Q: A glutamate sits in a loop of the target, a MIP18 family-like domain-containing protein from unclassified Candidatus Omnitrophota. How does this nanobody meet it?

Target: MEPERTLEEKIWDALRLCYDYEIPVNIVELGLIYGFKIEELPGGWKSVEVRMTFTSPMCPMGDLIKKDVERRVATVPGVKQVSVVIAFDPPWDPTRMTEAAKLQLGLL

Starting nanobody: QVQLQESGGGLVQAGGSLRLSCVASGRSISGASMVWFRQAPGKERKFVAAIYRGITHYAESVKGRFTISRDNAKNTVHLQMNSLKPEDTAVYYCHSNYIADMERYWGKGTQVTVSS

Co-folded model of the target and the binder:
């Protein structure tokens, strides 16, 4: 019997389905997700606030990426509300990429 | 200093084809994600297509009609545009992002006009 994944693990899984259209890796491996917080709502529902960034402050596809995140996290069972906060402090830099992303991009 | 120069734009009738080229100078494109964007009058600049190490990605509105490719020996990226529609009318911009240091460069753009 496989242990059931936690709500937090399910949220991370949903985020891995979102990707940067300029750089073809998912946004978790790219290091765009600074974190998220989960708040309780009436009836056992959850509200999730995702704090994230872009690889550039002037990302021309930022709204599209933000919408993808909102849509994907909202599909997680138990999640009723999703908000996305875009932050550039700290700024993103390439050291935030995982080793897997660096390998996929040919940087290793 | 990297410079990008687009060419191949012009006036074409709906259903026609154009091939855009973007030549980079100053740095090899082999380490870059090469991207085409477009901007219609009065509208925001929008993603069209990207290529990095053979991996391609397309905006839904152009998928199946446009093909991005690159020739590293000529330091050039191409956008083959088939089955053109009036809504494809825009200035097309070449963009490079060198992944190792995230240095980004933009071309000056080339006009594509598709008449009905």
């Amino acid at each position: 019997m496989e242990p059931e994944r936690t709500l937090e693990e399910k949220i991370w899984d949903a985020l891995r389905l979102c990707y940067d259209y300029e750089i073809p890796v998912n946004i978790v491996e790219l290091g765009l997700i600074y974190g998220f917080k989960i708040e309780e709502l009436p009836g056992g529902w959850k509200s999730v606030e995702v704090r994230m960034t872009f690889t550039s402050p002037m990302c021309p596809m930022g709204d599209l990426i933000k919408k993808d995140v909102e849509r994907r996290v909202a599909t997680v069972p138990g999640v009723k509300q999703v908000s996305v906060v875009i932050a550039f402090d700290p700024p993103w830099d390439p050291t935030r990429m995982t080793e897997a992303a660096k390998l996929q991009l040919g940087l290793l | 200093q990297v410079q990008l120069q687009e060419s191949g734009g012009g006036l074409v009738q709906a259903g026609g084809s154009l091939r855009l080229s973007c030549v980079a100078s100053g740095r090899s494109i082999s380490g870059a994600s090469m991207v085409w964007f477009r901007q219609a009058p009065g509208k925001e600049r929008k993603f069209v297509a990207a290529i990095y190490r053979g991996i391609t990605h397309y905006a839904e509105s152009v998928k199946g009609r446009f093909t991005i490719s690159r020739d590293n020996a000529k330091n050039t990226v191409h956008l083959q545009m088939n089955s053109l529609k009036p809504e494809d009318t825009a200035v097309y911009y070449c963009h490079s992002n060198y992944i190792a240091d995230m240095e980004r460069y933009w071309g000056k753009g080339t006009q594509v006009t598709v008449s009905s």

A: All structures and outcomes here are computed rather than measured, so read every binding effect as a prediction. With each chain numbered sequentially, not by an antibody scheme, that glutamate is E22. The binder's S33 hydrogen-bonds to its backbone, H95 adds another hydrogen bond, N97 rests against it and R104 forms a salt bridge. Each round swaps binder residues in the template, the best design so far.

Q: Judge Y52W+I99L+R104Y: does binding drop?

A: Yes, predicted binding drops steeply. In the template, CDR2's Y52 lies against target P24 and L105 and hydrogen-bonds to the L105 backbone. In CDR3, I99 touches target I23 and L107, while R104 supplies a charge that tyrosine lacks. The variant has no reliable pose, and no single swap can be blamed.

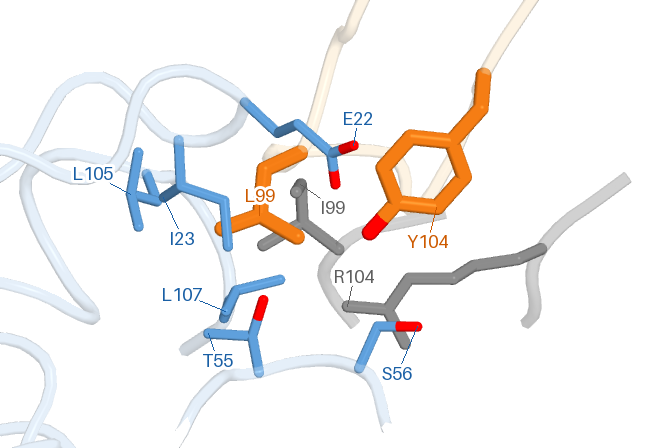
I99L and R104Y near target E22, I23 and L107, with old side chains gray, new ones orange and target residues blue. In every panel, a dashed line is a polar contact in that particular model; the description keeps to bonds found in a majority of the models.

Q: Does S33R+Y52F+N97D make a better binder?

A: No, a far worse one is predicted, with no clear placement. Arginine may crowd the spot where serine meets target E22, aspartate may repel that glutamate, and phenylalanine lacks tyrosine's hydrogen-bonding hydroxyl.

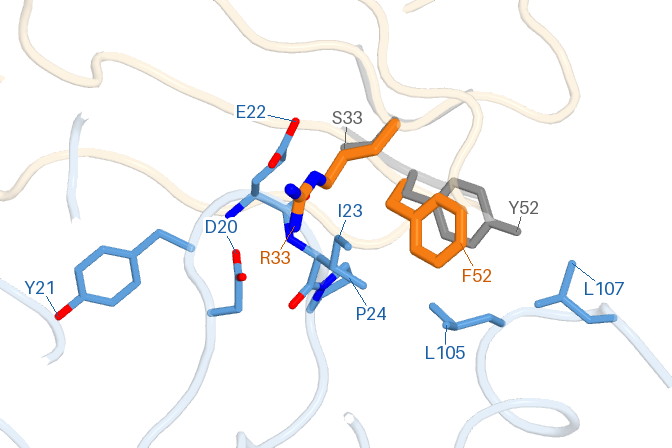
S33R and Y52F, laid onto the template's pose near target E22, P24 and L105.

Q: Predict the effect of Y52E+M102Y on complex formation.

A: It is predicted to be strongly disfavoured. Binder M102 fits against target I23 and W92, where a rigid ring may sit poorly, and glutamate brings charge toward nonpolar target P24 and L105. Both are inferences, since the variant's position is uncertain.

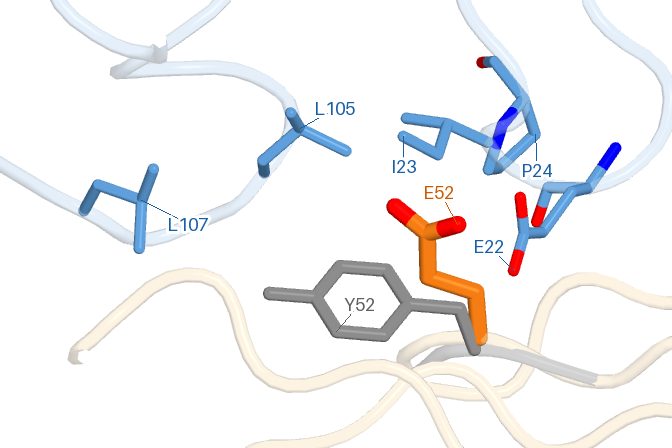
Y52E, overlaid on the template's pose beside target P24 and L105.

Q: How does V35P+Y52E+H95V compare with the template?

A: It probably underperforms by a wide margin, and no dependable complex emerges. Besides repeating the charge at binder position 52, it removes H95's hydrogen bond to target E22. Binder V35 only grazes that glutamate, but proline could distort the binder's strand.

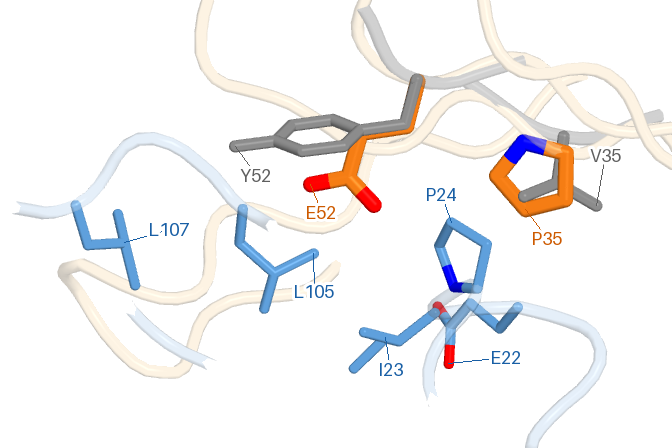
Y52E and V35P, placed in the template's pose near target E22, P24 and L105.

Q: Is Y52T alone a downgrade?

A: Yes, a predicted downgrade, without a settled pose. Threonine is probably too short to reproduce the tyrosine's packing and its hydrogen bond to target L105.

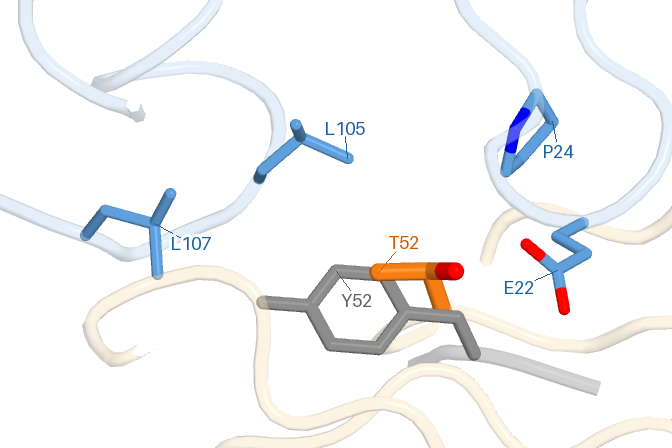
Y52T beside target P24 and L105.

Q: Judge V35M+Y52K+I55Y: does binding drop?

A: Yes, it is expected to drop sharply. Binder Y52 and I55 both lean on target P24, and V35 lies near target E22. A new charge and two larger side chains may disrupt that fit, though the model is too uncertain to show how.

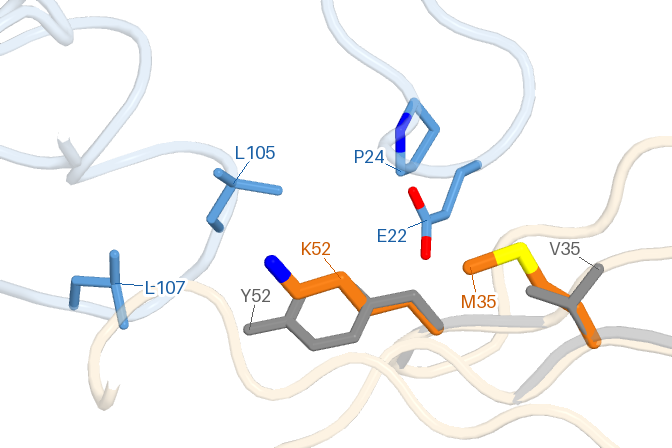
Y52K and V35M, laid onto the template's pose near target E22, P24 and L105.

Q: Does T56I make a better binder?

A: Yes, it is predicted to, and it enters the template. Neither side chain at this CDR2 position makes lasting contact with the target, so the contacts don't explain the gain.

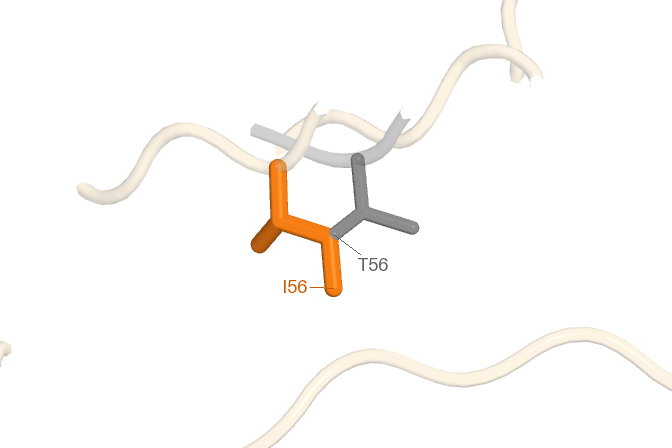
T56I, with no target residue near enough to draw.

Q: What should S33V+Y52W do to complex formation?

A: It is predicted to be heavily disfavoured, with no trustworthy pose. Valine lacks the hydroxyl that serine offers the backbone of target E22, and tryptophan may fit differently against target P24 and L105.

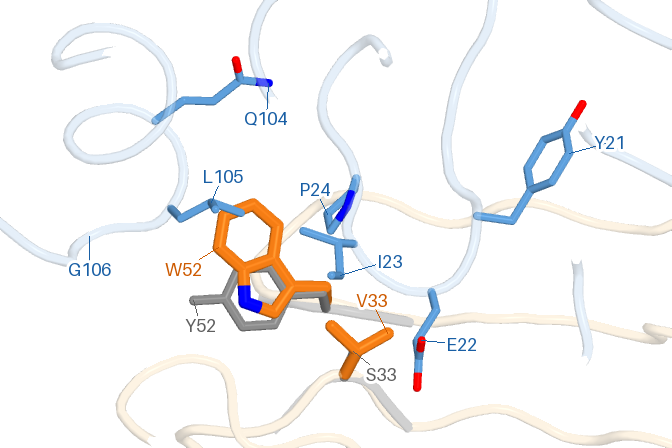
Y52W and S33V, overlaid on the template's pose near target E22, P24 and L105.

Q: Evaluate S33D+N97D+R104T against the template.

A: It probably falls far short. All three template residues make polar contacts with target E22, and R104 also hydrogen-bonds to target T55. Adding two negative charges while removing a positive one plausibly repels the glutamate, though no firm pose confirms this.

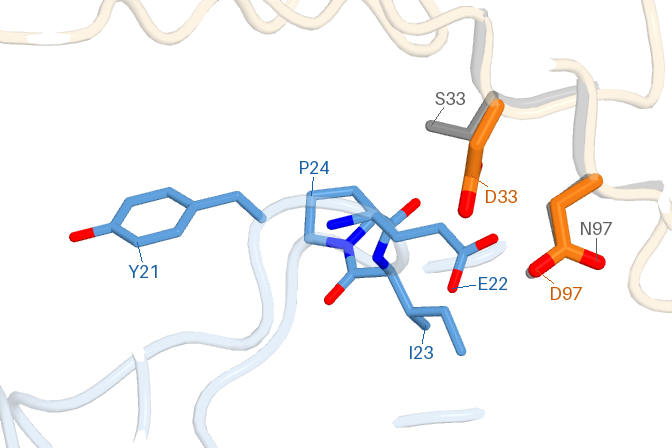
S33D and N97D, placed in the template's pose around target E22.

Q: Should Y52I count as a downgrade?

A: Yes, it is computed to be one. Isoleucine still touches target P24 and L105 but loses the backbone hydrogen bond. Binder V35, A50 and R53 gain contact with target E22, P24 and L105 respectively, and binder E44 no longer sits near the like-charged target D63. These changes apparently fail to compensate.

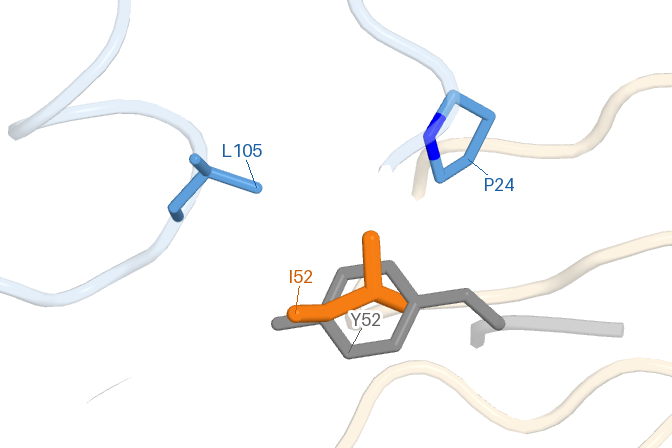
Y52I beside target P24 and L105.

Q: Judge H57R+N97V: does binding drop?

A: No, predicted binding climbs, and both swaps join the template. Binder H57 touches target Y21, whereas R57 rests on target Y19. Binder V97 gives up asparagine's hydrogen bond to target E22 but stays against it. Arginine's flat, charged tip often suits aromatic rings, though either swap could be responsible.

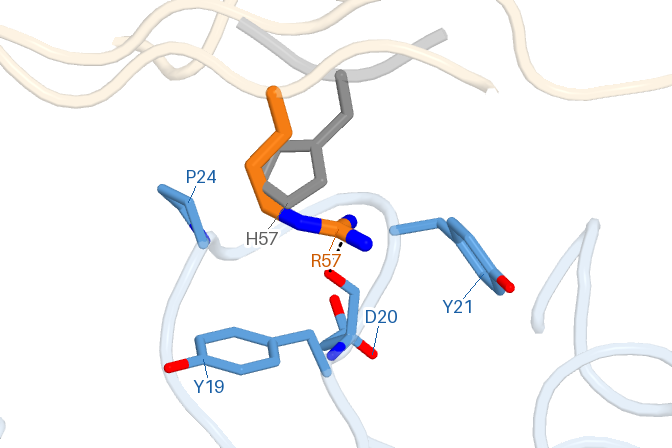
H57R near target Y19, Y21 and P24.

Q: Does Y52D+R57H+V97P make a better binder?

A: No, the prediction is a much worse one, with its placement unresolved. Aspartate brings charge toward target P24 and L105, the arginine on target Y19 is gone, and proline may bend CDR3 beside target E22.

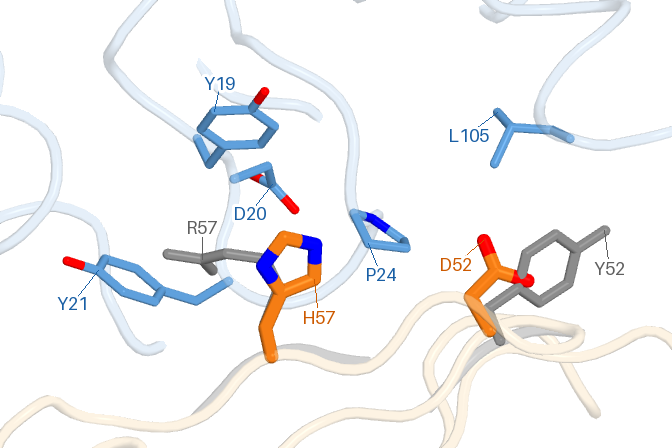
R57H and Y52D, laid onto the template's pose near target Y19, P24 and L105.

Q: Predict the effect of Y52A+G54T+I99M on complex formation.

A: It is predicted to be strongly favoured, and this becomes the template. Binder A52 keeps contact with target P24 but lets go of L105. Binder A50 now reaches P24 too, while binder R53 lies against target L105 and hydrogen-bonds to the backbone of target L103. Like isoleucine, M99 touches target I23, L105 and L107; binder position 54 has no persistent contact before or after. Removing the ring may let CDR2 settle differently, but the swaps' contributions cannot be separated.

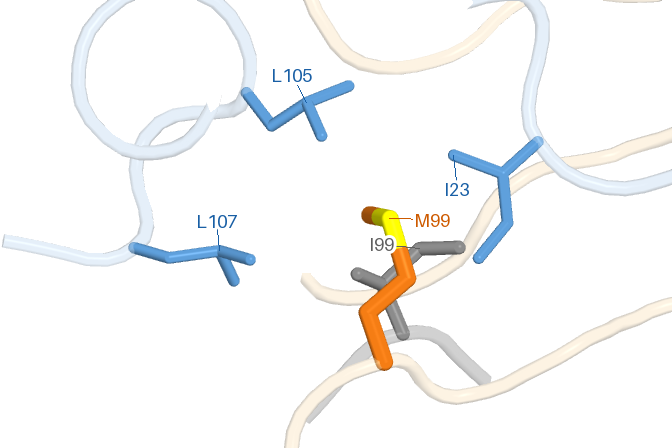
I99M among target I23, L105 and L107.

Q: How does A52W+R53Q compare with the template?

A: It probably underperforms badly. W52 regains packing and a backbone hydrogen bond at target L105, and binder W106 meets target P60. But Q53 loses arginine's contacts with target L103, L105 and G106, while binder A50 and M102 part from target P24 and P94 respectively. The arrangement around R53 seems worth more than a restored ring.

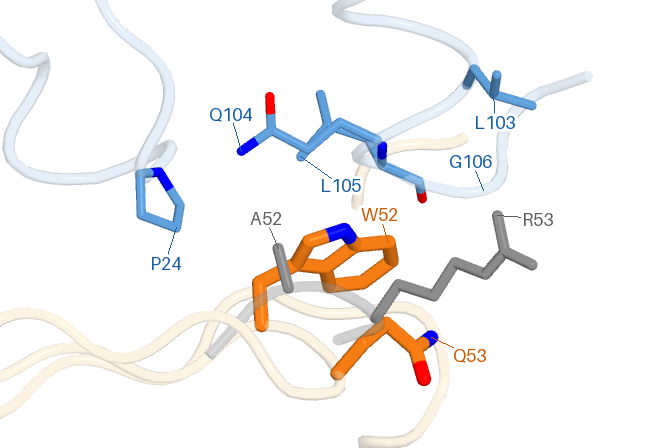
A52W and R53Q near target P24, L103, L105 and G106.

Q: Is R53K+R104Y a downgrade?

A: Yes, a large predicted downgrade, lacking a credible pose. Lysine keeps the charge but may not reproduce arginine's hydrogen bond to target L103, and tyrosine cannot form the salt bridge to target E22.

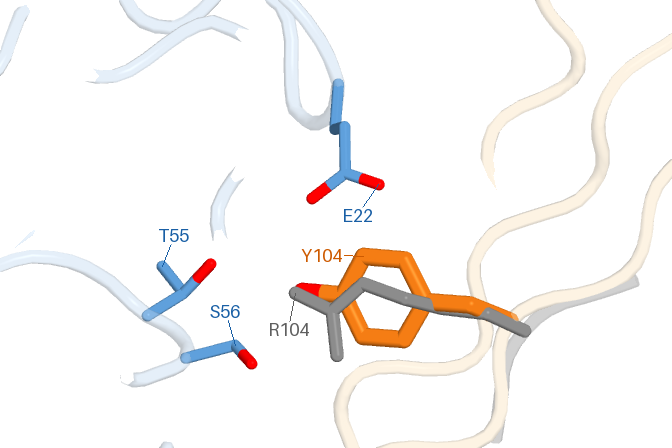
R104Y, overlaid on the template's pose near target E22, T55 and S56.

Q: Judge S33R+A52Y: does binding drop?

A: Yes, modelled binding drops greatly. Two small binder residues, facing target E22 and P24, become bulky. Crowding is plausible, but the variant has no well-defined placement to show it.

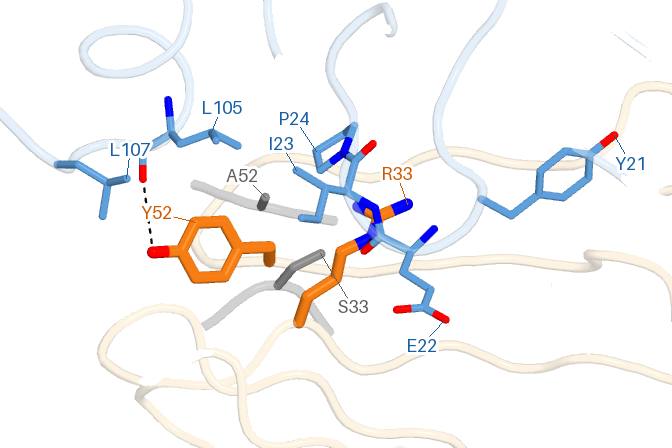
S33R and A52Y near target E22, P24 and L105.

Q: Which design comes out best overall?

A: The one carrying Y52A+G54T+T56I+H57R+N97V+I99M. It is predicted to bind far better than the start, with a confidently modelled interface.

Its sequence: QVQLQESGGGLVQAGGSLRLSCVASGRSISGASMVWFRQAPGKERKFVAAIARTIIRYAESVKGRFTISRDNAKNTVHLQMNSLKPEDTAVYYCHSVYMADMERYWGKGTQVTVSS

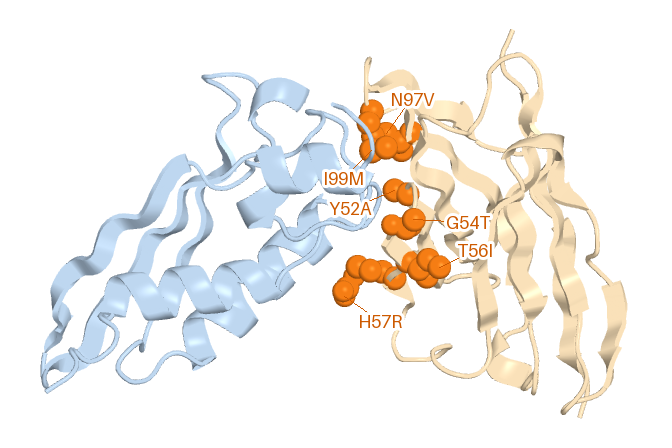
The whole final complex, with the target pale blue, the binder pale orange and side chains that differ from the start as orange spheres.

Q: So what does this target want from a binder?

A: Around target E22, the predictions favour a small hydrogen-bonding residue at binder position 33, histidine at 95 and positively charged arginine at 104, with V35 and V97 packed alongside. Swaps at those positions always come with others, so their individual importance is inferred.

Farther out, they favour nonpolar packing. The binder's flexible M99 and M102 cover target I23, W92, P94, L105 and L107, and framework F37 and F47 meet target M61 and Y21. In CDR2, small A50 and A52 join I55 on target P24, R57 lies on target Y19, and R53 reaches the backbone of target L103.

The predictions disfavour combinations that put acids near target E22, bulk at binder position 33, charge at 52 or proline at 35 or 97, or that replace R53 or R104. Shrinking binder Y52 depends on context: threonine or isoleucine alone does worse, while alanine is favoured alongside G54T+I99M, in a design where R53 takes up the hydrogen bonding to the target's backbone.